The target is the YlxR domain-containing protein from Actinomycetes.

Target sequence: MSADGVDSTLVTRTCIGCRSRDAVTALVRLVAVPGETTTVVTPDPRRSMPGRGAHLHPDPRCLELARRRKAFGRALRLEGPLDLTPLDAVADRTMHQ

Starting minibinder sequence: SREKIRRQIRVFERLLRAAQRRRRGSDAARRKMTHPYFGNLIELASWLAPPRDRAFLRGEMRELDRNAGLPADEFYRRVMEQIEELKRRFA

Structure prediction before any mutation:
């Protein structure tokens, strides 16, 4: 990614945690998958899953902000309880870099 | 951590089994959900795993892609076998 380029092809999205816009490649896509009794919110790092997506920086702070704001249900247009267990992988990504 | 990888595997397995029990939609629709979700699981495991496990995970991704052309019941069976391999690797 060029630091100085005007990039009319660059897709941006808003992080549901910090509310800042960033290149979609800097964000992790999240999708909802129906579970047995709850809806599961899971990362879609390959952007290959169907349905409405939300976007989040792979950063523990942004994950915590989104949790506090209950942003996942709003962004994904979901009602009721959510299983956020898969999002643990997002927070830990930065610990290995 | 290895525990976080194990949790991801268990969540995926539960979702896959639930989707199969619902048995709605065509074989193509079930494959369209199963392949990308398992591919995402392998990717998430790569994020969490130390370097020594990454070659193993790349192999699992190649196997998944190789199996994508199989008939739907065989593809599902192969994915379940790969899940058991992941469980053993990260036990």
């Amino acid at each position: 990614m060029s630091a100085d380029g005007v990039d009319s092809t660059l897709v941006t999205r808003t992080c549901i945690g910090c509310r800042s816009r960033d290149a979609v490649t800097a964000l992790v896509r999240l999708v909802a998958v129906p579970g047995e009794t709850t809806t599961v919110v899971t990362p879609d790092p390959r952007r290959s899953m169907p349905g409405r997506g939300a976007h989040l920086h792979p950063d523990p702070r942004c994950l915590e902000l989104a949790r506090r704001r209950k942003a996942f249900g709003r962004a994904l247009r979901l009602e009721g309880p959510l299983d956020l267990t898969p999002l643990d992988a997002v927070a830990d990504r930065t610990m290995h870099q | 951590s290895r525990e976080k990888i194990r949790r991801q595997i268990r969540v995926f397995e539960r979702l896959l089994r639930a989707a199969q029990r619902r048995r709605r939609g065509s074989d193509a629709a079930r494959r369209k959900m199963t392949h990308p979700y398992f591919g995402n699981l392998i990717e998430l495991a790569s994020w969490l795993a130390p370097p020594r496990d990454r070659a193993f995970l790349r192999g699992e991704m190649r196997e998944l892609d190789r199996n994508a052309g199989l008939p739907a019941d065989e593809f599902y069976r192969r994915v379940m076998e790969q899940i058991e391999e992941l469980k053993r690797r990260f036990a």

All structures and effects on binding described here come from computed models of the complex, not from measurement.

## Mutant 1: Arg7Ser/Tyr37Phe

In the starting binder, Arg7 on helix 1 forms a salt bridge with target Asp88, and Tyr37 on helix 2 rests against target Val33 and Met49. With Arg7Ser/Tyr37Phe, predicted affinity is essentially unchanged, so the starting design remains the current lead. Ser7 only grazes target Thr85, while Phe37 keeps both hydrophobic partners, suggesting that neither the salt bridge nor the hydroxyl contributes much.

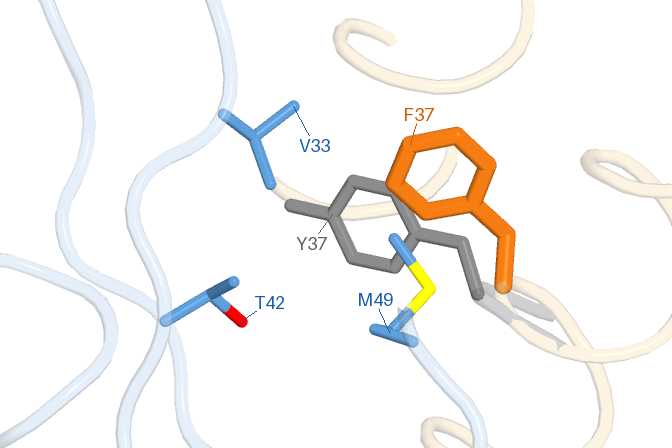
Tyr37Phe beside target Val33, Thr42 and Met49, with the old side chain in gray, the new one in orange and target residues in blue. Dashes in these pictures mark polar contacts in a single prediction; the discussion ignores those that don't recur across predictions.

## Mutant 2: Val11Ile/Arg22Trp/Met33Phe/Leu48His

On binder helix 1, Val11 contacts target Thr85, and Arg22 hydrogen-bonds to the backbone of target Pro34. On helix 2, Met33 has no stable partner, and Leu48 lies against target Ala89 and Asp92. Predicted affinity rises, and this mutant becomes the current lead.

Ile11 reaches target Pro86 as well as Thr85, Trp22 lies against target Pro34, Phe33 meets target Met49, and His48 hydrogen-bonds to the backbone of target Ala89. Binder Gln8 also moves its hydrogen bond along the target backbone from Thr85 to Pro86. Added packing and the histidine's bond may both help, but no single substitution can be credited.

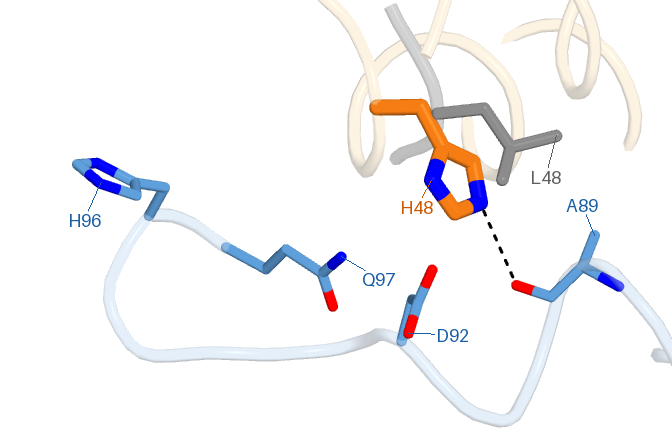
Leu48His with target Ala89, Asp92, His96 and Gln97.

## Mutant 3: Lys4Arg/Gln8Ala/Pro36Gly/Trp47Ala

On helix 1 of the current lead, Lys4 pairs with target Asp92, and Gln8 engages target Pro86 and Ala89. On helix 2, Pro36 contacts target Ser48 and Met49, while Trp47 sits against target Val28, Pro45 and Arg93. The mutant is expected to be a much weaker binder.

Arg4 keeps the salt bridge, but the smaller replacements make faint contact at most, and the binder shifts on the target. Loss of the indole surface is a plausible cause, as are the missing Gln8 bond and the flexibility that glycine brings to a helix.

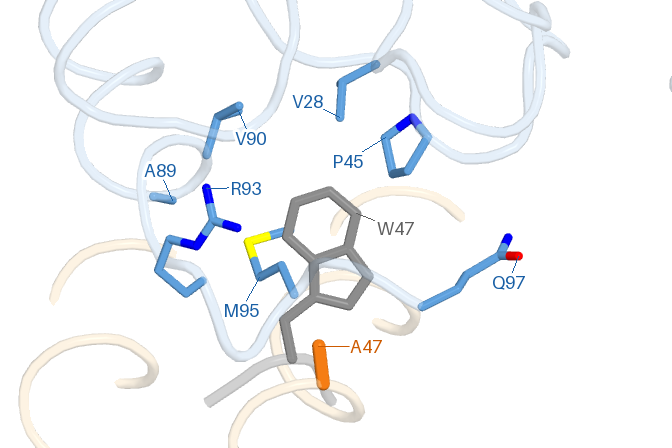
Trp47Ala with nearby target residues, including Val28, Pro45, Val90 and Arg93.

## Mutant 4: Trp47Tyr/Met61Asp

Binder Trp47, against target Val28, Pro45 and Arg93, becomes a smaller aromatic, and Met61 on helix 3, which contacts target Arg46, becomes an acid. Predicted affinity falls sharply. The binder cannot be placed reliably, so no new contacts are available to explain the result. Tyrosine may cover the tryptophan's site poorly, although the aspartate could also be responsible.

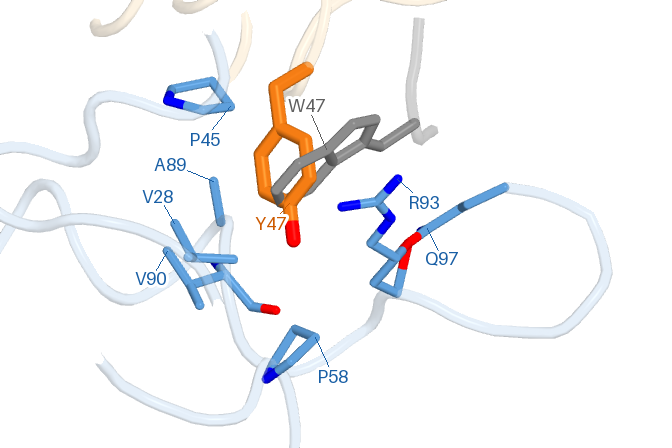
Trp47Tyr laid onto the current lead's pose, near target Val28, Pro45, Val90 and Arg93.

## Mutant 5: Arg7His/Asn40Ile

Binder Arg7 now only brushes target Asp88. Asn40 on helix 2 sits against Asp44 and Pro45 in a target loop, hydrogen-bonding to Asp44 and to the backbone of Arg46. Predicted affinity is far lower with Arg7His/Asn40Ile, and the modelled binding mode becomes uncertain. Since position 7 tolerates serine in mutant 1, Asn40Ile is the likelier cause: an isoleucine side chain cannot replace the amide's hydrogen bonds.

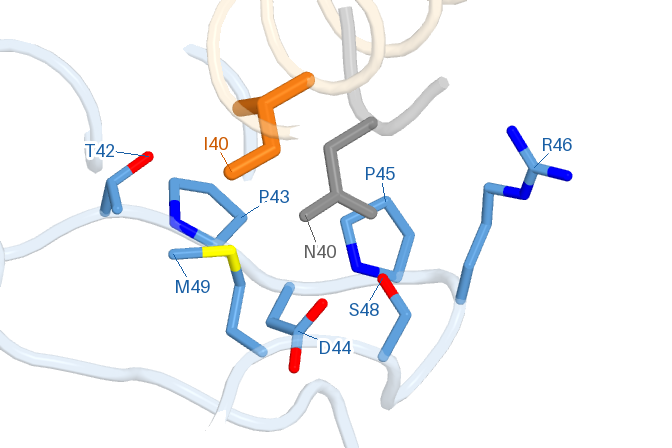
Asn40Ile with nearby target residues, including Asp44, Pro45 and Arg46.

## Mutant 6: Ala18Val/Trp22Val/Lys32Ala/Trp47Asn

On binder helix 1, Ala18 skims the target loop from Pro34 to Glu36, and Trp22 contacts Pro34. On helix 2, Lys32 lightly meets target Pro50, and Trp47 contacts target Val28, Pro45 and Arg93. Together these substitutions are expected to give a weaker binder.

Val18 settles against target Gly35 and Glu36, and Val22 still reaches Pro34, but Ala32 and Asn47 find no lasting partners. Binder Gln8 also loses its hydrogen bond. The new packing probably fails to make up for these losses, particularly that of Trp47.

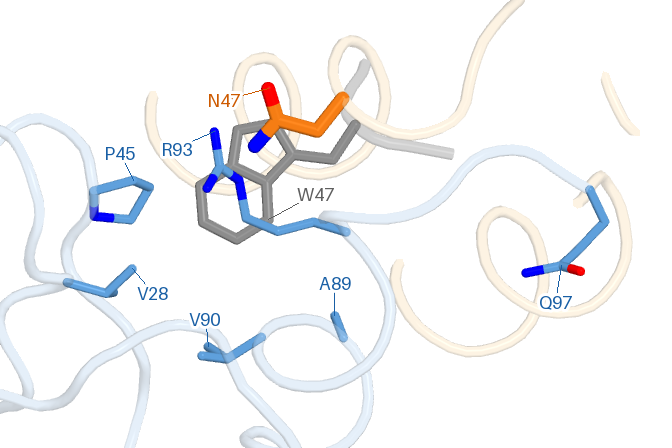
Trp47Asn among target residues including Val28, Pro45, Val90 and Arg93.

## Mutant 7: Pro36Leu/Asn40Leu

Leucine replaces both binder Pro36, which contacts target Ser48 and Met49, and Asn40, which hydrogen-bonds to target Asp44 and Arg46. There is a large fall in predicted affinity, and no dependable model of the complex emerges. As in mutant 5, a nonpolar residue at position 40 would leave polar groups of the loop unsatisfied, though extra bulk at position 36 may add to the cost.

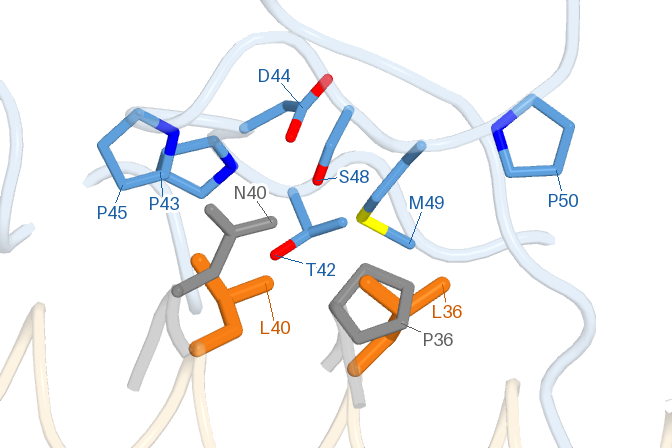
Pro36Leu/Asn40Leu near target Asp44, Pro45, Ser48 and Met49.

## Mutant 8: Lys4Asn/His35Glu

Binder Lys4 forms a salt bridge with target Asp92, whereas His35 on helix 2 makes only marginal contact with target Arg46. Predicted affinity holds about level, and the current lead is retained. Asn4 hydrogen-bonds to the backbone of target Asp88, and Glu35 has no consistent partner. Either the new bond offsets the lost salt bridge, or that bridge contributes little.

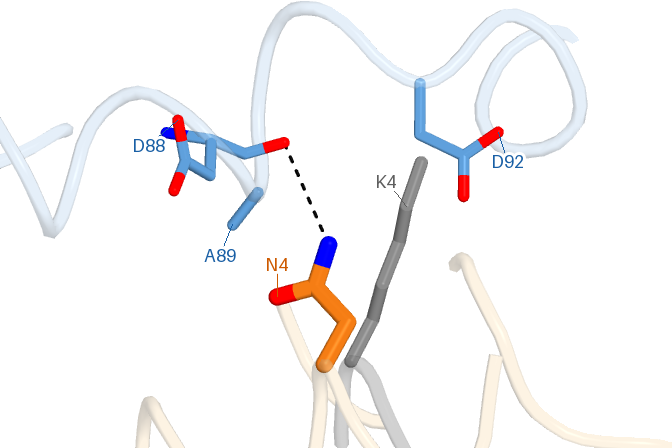
Lys4Asn with target Asp88, Ala89 and Asp92.

## Mutant 9: Trp47Thr

Trp47Thr alone removes the binder's indole from target Val28, Pro45 and Arg93. Predicted affinity is much lower. Thr47 retains only Arg93, and new contacts elsewhere, from binder Ala18 to target Glu36 and from binder Tyr37 to target Thr42, do not compensate. This mutant isolates position 47 and suggests that a large ring system is needed to reach Val28 and Pro45 together.

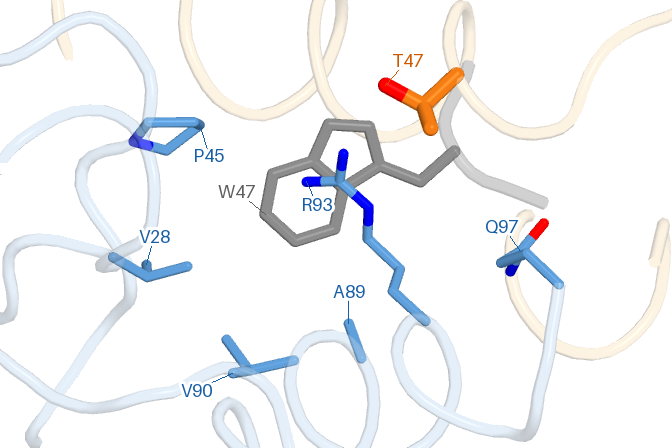
Trp47Thr near target Val28, Pro45, Val90 and Arg93.

## Mutant 10: Trp22Arg

Binder Trp22, which rests on target Pro34, returns to the arginine of the starting design. The result is expected to be a stronger binder and becomes the current lead. Arg22 preserves the packing against Pro34 and adds a hydrogen bond to its backbone. A long, flexible side chain with a polar tip seems to suit this loop better than an indole, implying that the gain in mutant 2 comes from its other substitutions.

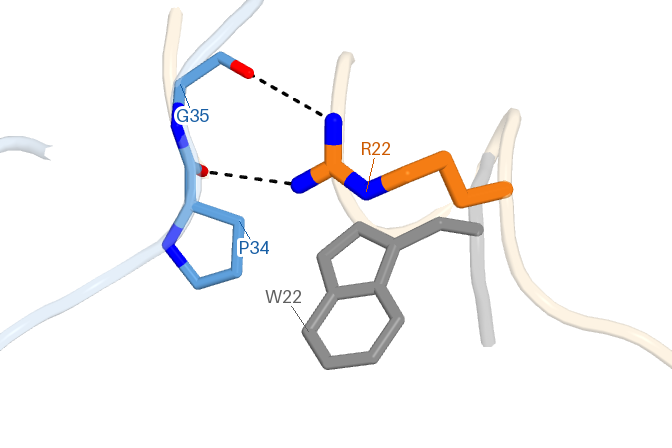
Trp22Arg with target Pro34 and Gly35.

## Mutant 11: Gln8Trp/Glu43Tyr/Trp47Phe/His48Gln

In the current lead, Gln8 and His48 hydrogen-bond to the target backbone at Pro86 and Ala89, respectively. Glu43 on helix 2 lies along target Pro45 and Arg46, and Trp47 contacts target Val28, Pro45 and Arg93, with a backbone hydrogen bond to Thr94. Predicted affinity falls steeply when all are replaced.

Trp8 contacts target Ala89 and Tyr43 keeps the glutamate's partners, but the hydrogen bonds from positions 8 and 48 disappear, as does that from binder Asn40 to target Arg46. Phe47 meets target His96 instead of the tryptophan's partners. Aromatic character alone seems insufficient there, although the lost bonds may matter as much.

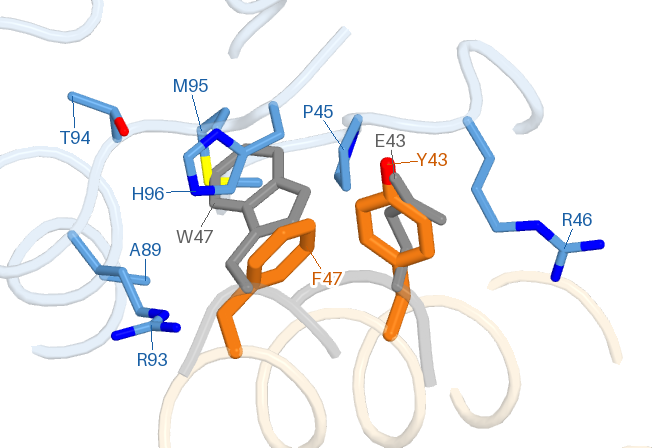
Glu43Tyr/Trp47Phe with target residues including Pro45, Arg46, Arg93 and His96.

## Mutant 12: Lys4Arg/Phe33Asp/Asn40His/His48Trp

Binder Lys4 pairs with target Asp92, Phe33 contacts target Met49, Asn40 bonds to target Asp44 and Arg46, and His48 engages target Ala89 and Arg93. A far weaker binder is expected from this combination, and its position on the target is unresolved. Histidine may not reproduce the geometry of the Asn40 amide, but a charge beside Met49 or added bulk at position 48 could also be at fault.

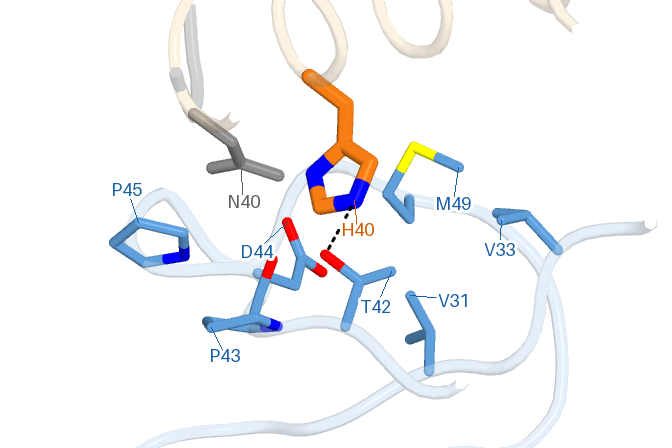
Asn40His near target Thr42, Pro43, Asp44, Pro45 and Met49.

## Mutant 13: Pro36Ala/Met61Leu

Binder Pro36 sits against target Ser48 and Met49, and Met61 against target Arg46. Pro36Ala/Met61Leu leaves predicted affinity about the same and is not carried forward. Ala36 keeps the proline's partners, while Leu61 scarcely reaches Arg46. Both substitutions may be neutral, or a gain from one may cancel a loss from the other.

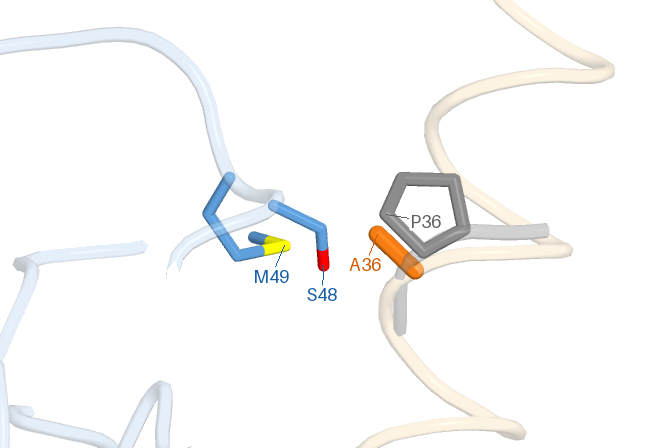
Pro36Ala with target Ser48 and Met49.

## Mutant 14: Phe33Met/Pro36Ala

Binder Phe33, in contact with target Met49, returns to methionine, and Pro36, against target Ser48 and Met49, again becomes alanine. Predicted affinity is higher, making this mutant the current lead.

Met33 now lies against target Pro50, and Ala36 maintains the proline's contacts. The gain comes even though binder Ile11 leaves target Thr85 and binder Arg22 loses its hydrogen bond. Alanine may favor a more regular helix 2 while the flexible methionine adapts to the target loop, but neither substitution is tested alone.

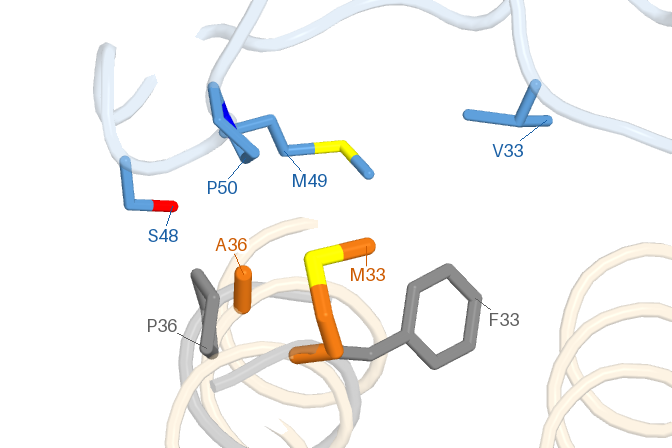
Phe33Met/Pro36Ala with target Val33, Ser48, Met49 and Pro50.

## Mutant 15: Tyr37Phe

Tyr37Phe removes the hydroxyl from the binder ring that contacts target Val33 and Met49. No appreciable change in predicted affinity follows, and the current lead keeps its tyrosine. Phe37 makes the same contacts, as in mutant 1, which suggests that the ring supplies the packing without help from the hydroxyl.

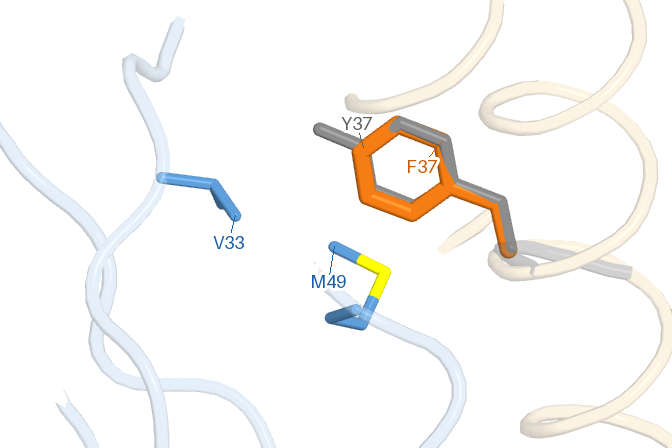
Tyr37Phe with target Val33 and Met49.

## Mutant 16: Arg21Tyr/Asn40His

Arg21 on binder helix 1 forms a salt bridge with target Glu36, and Asn40 hydrogen-bonds to target Asp44 and Arg46. Predicted affinity falls a long way, and the modelled complex is too uncertain for contacts to be assigned. The missing salt bridge may contribute, but a large loss accompanies every replacement of Asn40, which points to a need for its compact amide.

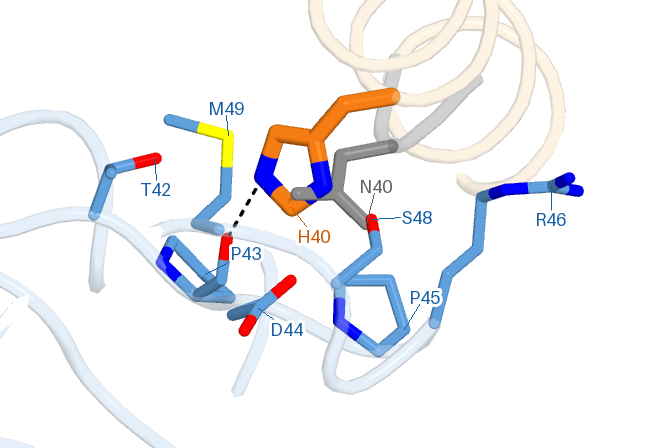
Asn40His among target residues including Asp44, Pro45, Arg46 and Ser48.

## The final design and the target's preferences

Mutant 14 is the best design overall, with a confidently modelled interface and a predicted affinity far higher than that of the starting design. It differs from the start by Val11Ile/Pro36Ala/Leu48His.

Final minibinder sequence: SREKIRRQIRIFERLLRAAQRRRRGSDAARRKMTHAYFGNLIELASWHAPPRDRAFLRGEMRELDRNAGLPADEFYRRVMEQIEELKRRFA

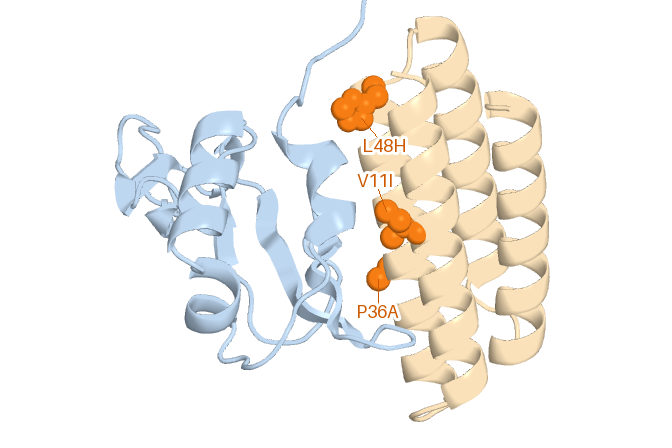
The final complex, with the target in pale blue, the binder in pale orange and the side chains of Val11Ile/Pro36Ala/Leu48His as orange spheres.

The predictions favor a binder anchored by Trp47 and Asn40 on helix 2. The tryptophan spreads a broad ring system over target Val28, Pro45 and Val90, and the asparagine supplies a short polar side chain that bonds to target Asp44 and the Arg46 backbone. Every mutant that replaces either has lower predicted affinity, although only position 47 is tested in isolation.

Around these anchors, arginine is favored over tryptophan at binder position 22, beside target Pro34. Combined substitutions support isoleucine at 11 against target Pro86, histidine at 48 bonding to the backbone of target Ala89, and a flexible methionine at 33 with a small alanine at 36 along the target loop from Ser48 to Pro50. Binder Leu15 and Leu44 provide further hydrophobic contact but are never varied.

Binder position 37 accepts tyrosine or phenylalanine, and the salt bridges from positions 4 and 7 appear dispensable. The predictions give some reason to keep the hydrogen-bonding Gln8, and they argue most strongly against a smaller side chain at position 47, even an aromatic one, and a nonpolar or bulkier one at position 40.